Side-chain replacements in a minibinder for a DUF35 protein

The starting design is a 68-residue, three-helix minibinder that rests its second helix across the strands of its target, a DUF35 domain-containing protein from Actinomycetota. All structures and outcomes here are computed predictions, so real binding may differ.

Target sequence: MTGPASHPPWCDLSRCGVAPDRPTGTHCSRLVVLGPYPPSTVVAEVSVAQGPPVPGYPWSGRPFVAVALGDGEGEDELCLTPLPVAMASGLGRVLIGFAREVEQ

Starting binder: SHEYMLLSLLALMADVPNMNVEQLKFVLHFIKGFRMSAEAAGDDKHVRLADSYFAEAKRKYRKRKAAQ

Folding the sequences together gives this model.
């Protein structure tokens, strides 16, 4: 479905900011929360988002992987970095690779 | 740079009145990331903008969270 009110297949309708009466909102996926893994207090909150199209802007209407990292003991203090899809894919592979090396 | 985030930030802030608690949390995290990039670039104007937007979004977040 490709209309203005359609949702990407990854969209979580319960979290999505786009509705028939708000077609210019931001689509959001389900949220995955990682951590903390003691003694670390670091938490990661990861999702996919897609804002409305904005002519002339490189991120216009393009989905990105939103990675929010920070101290989970603080309220709403994570720092979100939007990643292009290719970067997110590559980062995931590298992270798995290094984790395996350490566990050997 | 932080500048590629600016239009996304403006779009998010325009939609804040319609956002629920989880969407507002996303916005607060986005502003923090934008602020960090602007600060690293020495862009005091955008740091001040981020602080203003954070206060606005945080106020909405607290109001909506209290109403849950």
């Amino acid at each position: 479905m490709t209309g203005p009110a359609s949702h990407p297949p990854w969209c979580d309708l319960s979290r999505c900011g786009v509705a028939p009466d708000r077609p210019t909102g931001t689509h959001c996926s389900r949220l995955v929360v990682l951590g903390p893994y003691p003694p670390s207090t670091v938490v990661a909150e990861v999702s996919v988002a897609q804002g409305p199209p904005v002519p002339g802007y490189p991120w216009s209407g393009r989905p990105f992987v939103a990675v929010a990292l920070g101290d989970g003991e603080g309220e709403d203090e994570l720092c979100l970095t939007p990643l292009p899809v290719a970067m997110a894919s590559g980062l995931g592979r590298v992270l798995i690779g290094f984790a395996r090396e350490v566990e050997q | 740079s932080h500048e590629y985030m600016l239009l996304s930030l403006l779009a998010l802030m325009a939609d804040v009145p319609n956002m629920n608690v989880e969407q507002l949390k996303f916005v607060l995290h986005f502003i923090k990331g934008f602020r960090m990039s602007a600060e690293a670039a020495g862009d005091d104007k955008h740091v001040r903008l981020a602080d203003s937007y954070f206060a606005e979004a945080k106020r909405k977040y607290r109001k909506r969270k209290a109403a849950q």

On the binder's second helix, Phe26, His29 and Phe30 cover a hydrophobic patch around target Leu80. The first helix reaches the target's loops, setting Tyr4 against target Trp59 and Pro82. On the third, Lys58 and Lys65 form salt bridges with target Asp76 and Glu75, respectively. Each trial is made from, and compared with, the parent sequence, meaning the best design so far.

1. Problem: How does Asp15→Ser look for binding? Solution: Poor; predicted binding deteriorates sharply. In the first helix, Asp15 only grazes target Gly17, Gly25 and Thr26, yet serine leaves the binder without a reliable placement. Losing the negative charge may matter, but these faint contacts do not explain the result. Asp15 stays.

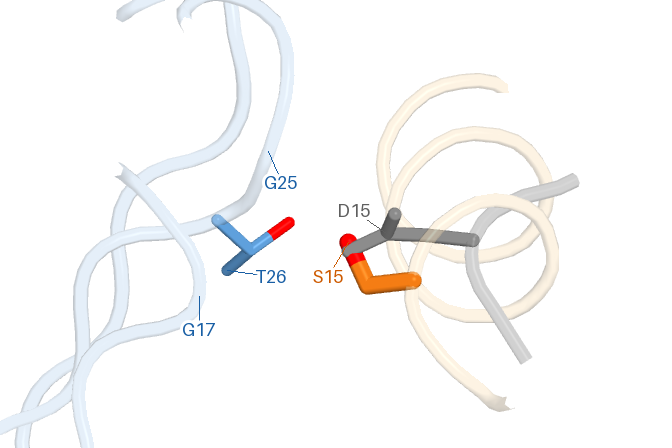
Asp15→Ser near target Gly17, Gly25 and Thr26, with the old side chain gray, the new one orange and target residues blue. Each close-up shows one of several predicted models, with close polar atoms joined by dashes; the text counts only contacts that most of the models share.

2. Problem: Does Glu3→Ile + Phe26→Ile improve affinity? Solution: No, predicted affinity drops steeply, and the pair is set aside. Glu3, in the first helix, has no lasting target contact, whereas Phe26 nestles among target Ala49, Phe64, Ala66 and Leu80. The variant has no convincing fit. Loss of the aromatic ring is the likelier cause, though neither replacement is tested alone.

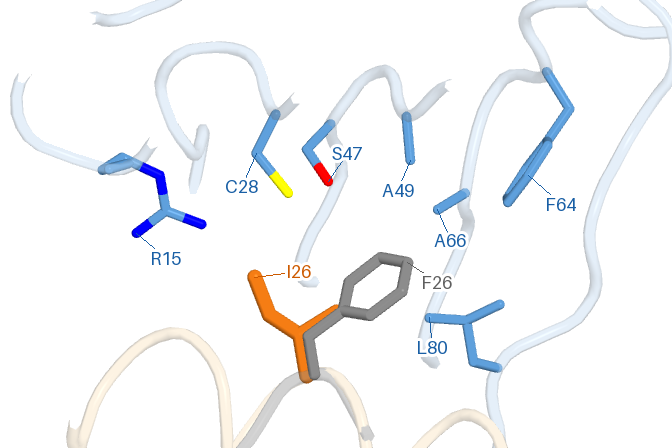
Phe26→Ile, overlaid on the parent's pose, with target Arg15, Cys28, Ser47, Ala49, Phe64, Ala66 and Leu80.

3. Problem: After Tyr4→Leu, does the binder bind more or less avidly? Solution: Far less avidly, the prediction suggests. Tyr4 lies against target Trp59 and Pro82, both good partners for an aromatic ring. With leucine, the binder's position becomes uncertain, perhaps because a branched side chain cannot supply the same flat face. Tyr4 is retained.

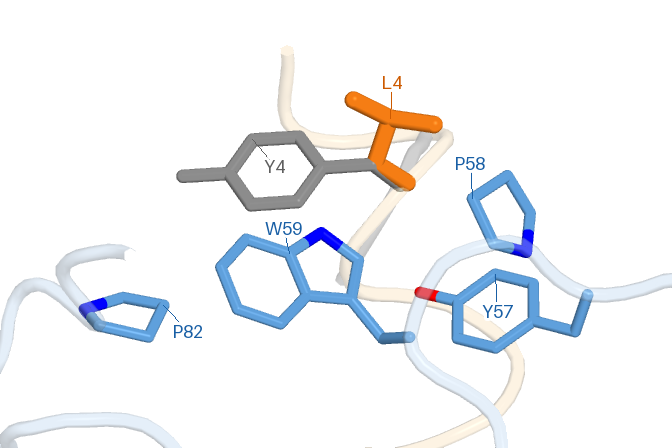
Tyr4→Leu, overlaid on the parent's pose, with target Tyr57, Pro58, Trp59 and Pro82.

4. Problem: What is the outlook for Ser8→Ile + Asn18→Tyr? Solution: Promising: modelled binding improves, and both first-helix replacements enter the parent sequence. Ser8 has no regular partner, while Ile8 reaches target Phe64. Tyr18 leans on target Arg22, as asparagine does, but offers a broader surface. Binder Lys58 also gains a salt bridge to target Glu75. Either replacement could help, and the credit cannot be divided.

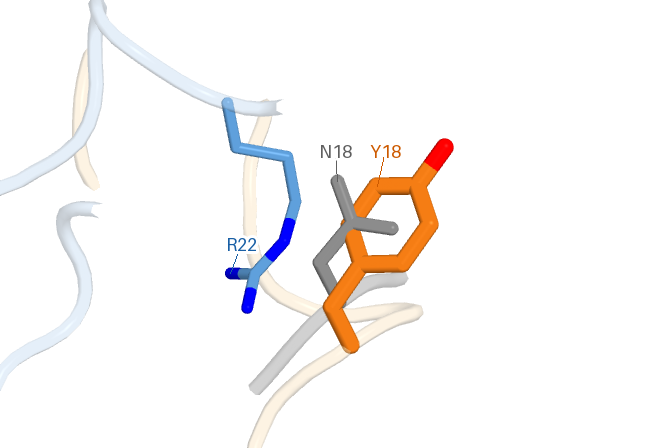
Asn18→Tyr beside target Arg22.

5. Problem: Can Phe26→Tyr raise affinity for the target? Solution: No, computed affinity falls a long way. In the parent sequence, Phe26 touches target Ala66 and Leu80; with tyrosine, no dependable complex emerges. The added hydroxyl may lack room or a hydrogen-bond partner on this nonpolar patch. Phenylalanine remains.

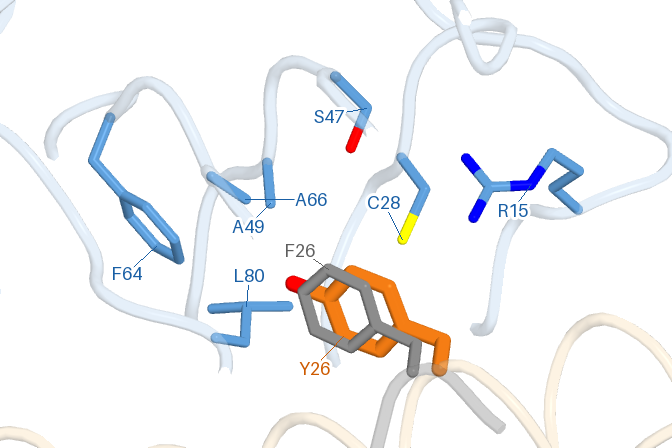
Phe26→Tyr among target Arg15, Cys28, Ser47, Ala49, Phe64, Ala66 and Leu80.

6. Problem: With His29→Tyr, is the target held more or less tightly? Solution: Much less tightly, by prediction, so histidine stays. His29 sits against target Ala68, Leu78 and Leu80, and its backbone hydrogen-bonds to that of Leu80. The tyrosine variant cannot be placed with confidence. A backbone bond requires a close approach, which the larger ring may obstruct.

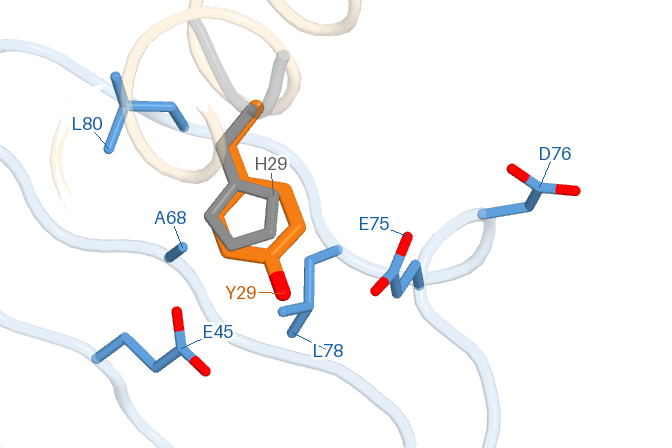
His29→Tyr with target Glu45, Ala68, Glu75, Asp76, Leu78 and Leu80.

7. Problem: How does binding fare with Phe30→His? Solution: Badly; it is predicted to weaken greatly. Phe30 rests on target Leu80, and histidine leaves the docking in doubt. A smaller, more polar ring is probably a poor cover for this greasy surface. The parent sequence is unchanged.

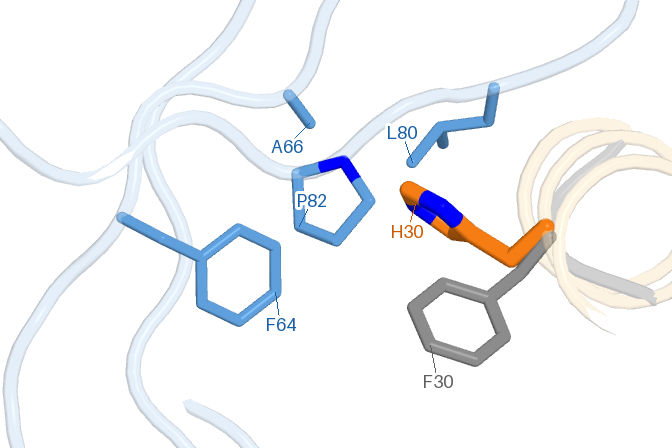
Phe30→His, overlaid on the parent's pose, with target Phe64, Ala66, Leu80 and Pro82.

8. Problem: Does Leu7→Pro improve the binder's affinity? Solution: Yes, predicted affinity improves, and Pro7 is carried forward. Leu7 contacts target Tyr57 and Trp59; proline keeps both and adds Val54 and Ser60 in the same loop. Proline usually disturbs a helix, but here its compact ring may let the loop settle closer.

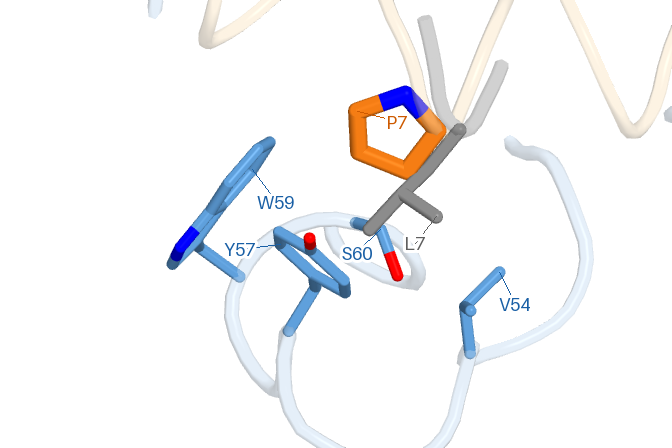
Leu7→Pro with target Val54, Tyr57, Trp59 and Ser60.

9. Problem: After Leu12→Pro, is binding more or less avid? Solution: Far less avid, as modelled. Leu12 meets target Thr26, while the variant finds no clear resting place. Proline lacks the backbone hydrogen-bond donor that a helix relies on, which plausibly costs more this deep into the first helix. Leu12 is kept.

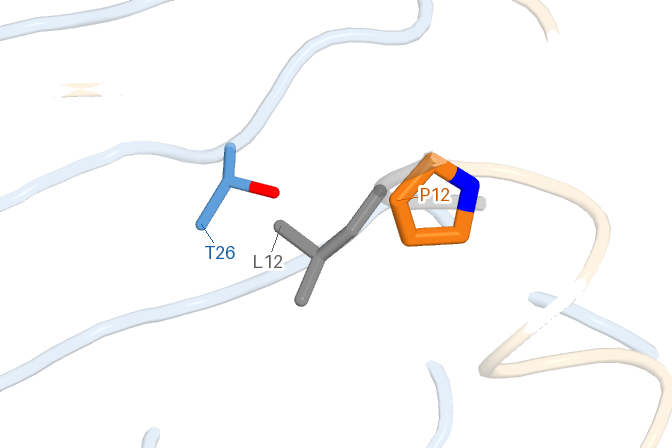
Leu12→Pro beside target Thr26.

10. Problem: How does Glu22→Leu look for binding? Solution: Unremarkable, with predicted binding about the same. Early in the second helix, a salt bridge to target Arg15 gives way to packing against that arginine. Binder Gln23 also packs there, and binder Asn20 gains a hydrogen bond to the backbone of target Ser14, but Pro7 loses target Val54. The changes appear to cancel, and Glu22 stays.

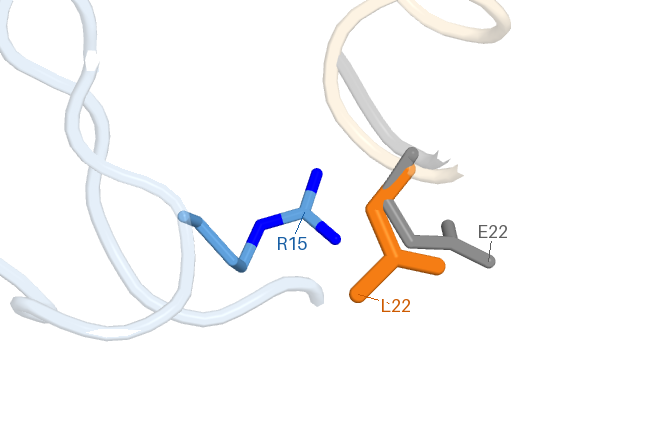
Glu22→Leu beside target Arg15.

11. Problem: Would Lys32→Arg increase affinity? Solution: Yes, computed affinity rises, and Arg32 joins the parent sequence. From the second helix, lysine touches target Cys79. Arginine keeps that contact, lies along target Asp76 and Glu77, and engages Asp76 through a salt bridge and a hydrogen bond to its backbone. Its broad, charged tip seems well suited to this acidic loop. Binder Leu28 and His29 also reach target Asp76, and Lys65 pairs with target Glu75, although binder Leu12 and Phe54 lose contacts.

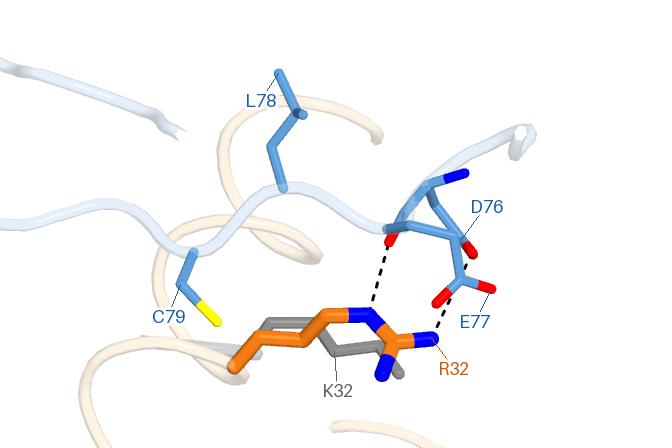
Lys32→Arg with target Asp76, Glu77, Leu78 and Cys79.

12. Problem: Does Asp15→Leu make binding stronger or weaker? Solution: Much weaker, according to the prediction. In the current parent sequence, Asp15 forms a salt bridge with target Arg22. Leucine touches target Gly25 instead, and among other shifts, binder Tyr18 loses its backbone hydrogen bond to Arg22. Since serine also fares badly, the negative charge probably matters, and aspartate remains.

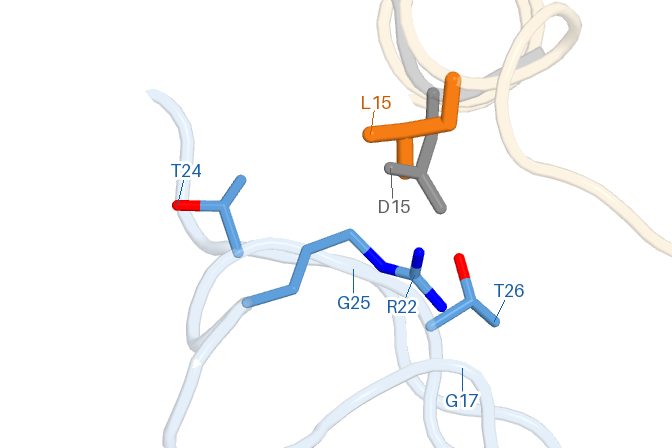
Asp15→Leu with target Gly17, Arg22, Thr24, Gly25 and Thr26.

13. Problem: What are the prospects for Tyr4→Ile? Solution: Poor; modelled binding declines, so tyrosine stays. Tyr4 now spans target Trp59, Pro82 and Pro84, whereas isoleucine makes no persistent contact. Binder Pro7 also loses target Val54 and Ser60, and gains at binder Leu12 and Gln23 apparently fail to compensate. As with leucine, hydrophobicity alone seems insufficient here.

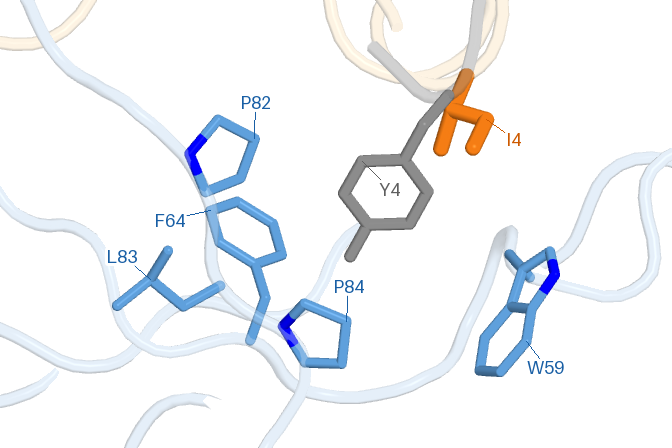
Tyr4→Ile with target Trp59, Phe64, Pro82, Leu83 and Pro84.

14. Problem: Is affinity improved by Gly33→Asn? Solution: No, expected affinity drops sharply. Gly33, in the second helix, just brushes target Cys79 and Leu80, yet asparagine leaves no trustworthy bound arrangement. Having no side chain may be what lets the helix lie close to the target's strand. Glycine is retained.

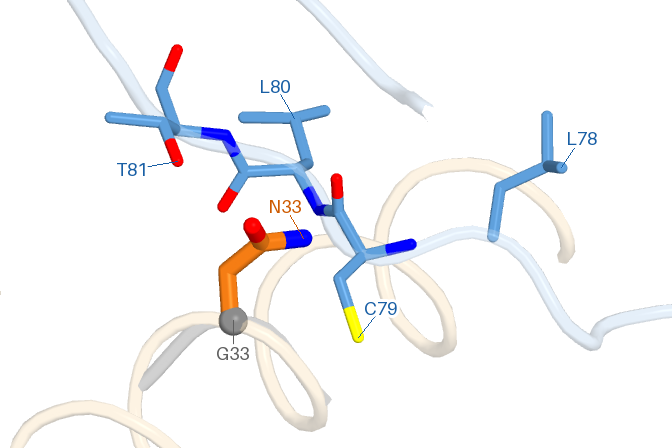
Gly33→Asn, overlaid on the parent's pose, with target Leu78, Cys79, Leu80 and Thr81.

15. Problem: After Phe26→Lys + Lys65→Arg, does the binder bind more or less avidly? Solution: Far less avidly, by computation, and neither replacement is kept. In the parent sequence, Phe26 covers target Ala49, Phe64, Ala66 and Leu80, while Lys65 pairs with target Glu75. The variant's placement is unresolved. Burying a charge at position 26 looks more damaging than exchanging basic residues at 65, but the trial does not separate them.

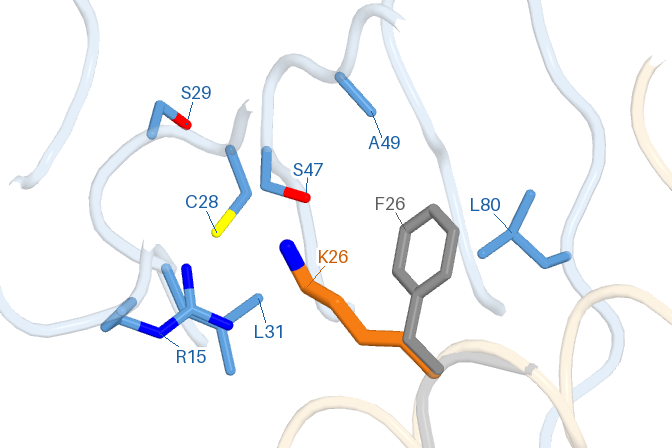
Phe26→Lys, overlaid on the parent's pose, with target Arg15, Cys28, Ser29, Leu31, Ser47, Ala49 and Leu80.

16. Problem: How does Arg32→Tyr look for binding? Solution: Poor; predicted binding deteriorates greatly. Tyrosine lies against target Glu77, Leu78 and Cys79 but gives up the salt bridge and hydrogen bond to target Asp76, while contacts elsewhere come and go. A neutral ring seems a weak substitute for positive charge beside this loop. Arg32 stays.

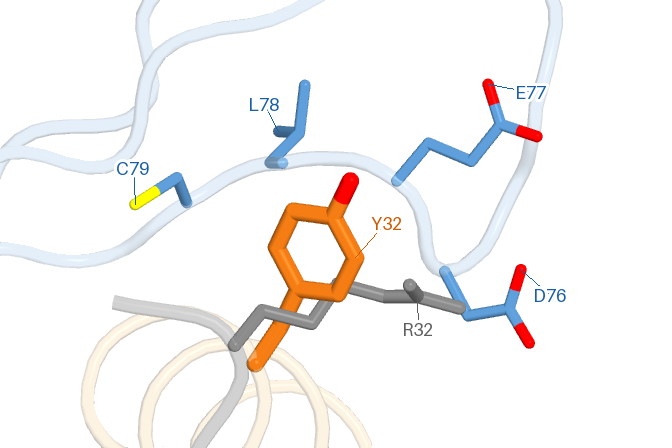
Arg32→Tyr with target Asp76, Glu77, Leu78 and Cys79.

17. Problem: Does Gln23→Tyr improve affinity for the target? Solution: No, modelled affinity falls steeply. Gln23, in the second helix, hydrogen-bonds to the backbone of target Arg15. Tyrosine merely skims target Arg15, Thr26 and Cys28, probably because its rigid ring cannot reproduce that bond's geometry. Binder Leu12 regains target Thr26, but glutamine keeps its place.

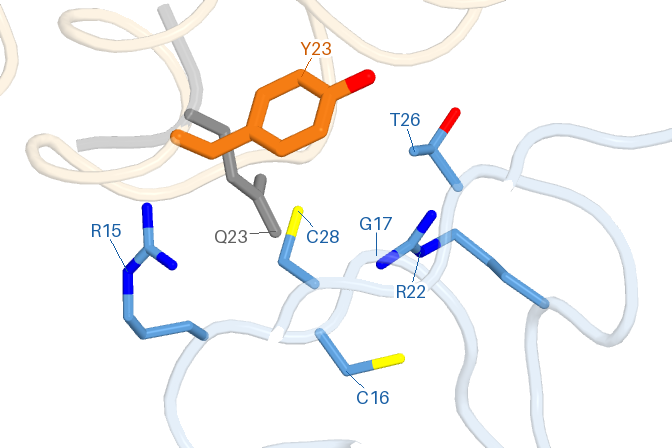
Gln23→Tyr with target Arg15, Cys16, Gly17, Arg22, Thr26 and Cys28.

The best design overall carries Leu7→Pro + Ser8→Ile + Asn18→Tyr + Lys32→Arg. It has a confidently modelled interface and is predicted to bind far better than the starting design.

Final binder: SHEYMLPILLALMADVPYMNVEQLKFVLHFIRGFRMSAEAAGDDKHVRLADSYFAEAKRKYRKRKAAQ

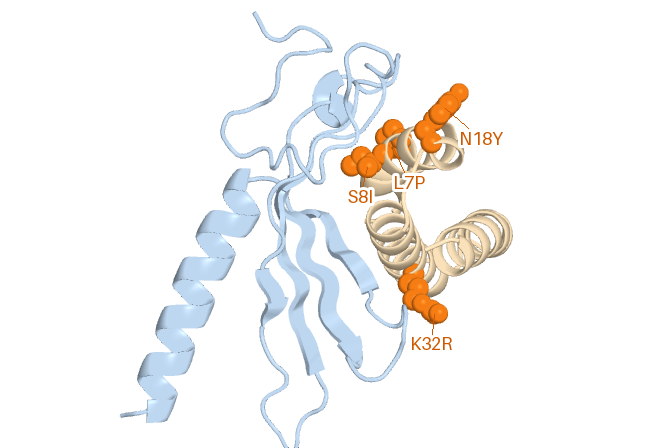
The whole final complex, with the target pale blue, the binder pale orange and side chains that differ from the start as orange spheres.

What does this target want from a binder? Over the target's strands, the predictions favor a close-fitting second helix, with phenylalanine at 26 and 30, histidine at 29 and glycine at 33. Beside the target's acidic loop, they favor positive charge, especially arginine at binder position 32, with binder Lys58 and Lys65 supplying further salt bridges.

Along the first helix, the preference is for an aromatic Tyr4 and a compact Pro7 around target Trp59, with Ile8 and Tyr18 supported only as a pair. Polar contacts appear to matter too: binder Asp15 complements target Arg22, and binder Gln23 bonds to the backbone of target Arg15. Binder position 22 accepts either glutamate or leucine.

The predictions argue against branched aliphatic residues at binder position 4, added polarity at 26 or 30, extra bulk at 23, 29 or 33, proline at 12, and removing the charge at 15 or 32.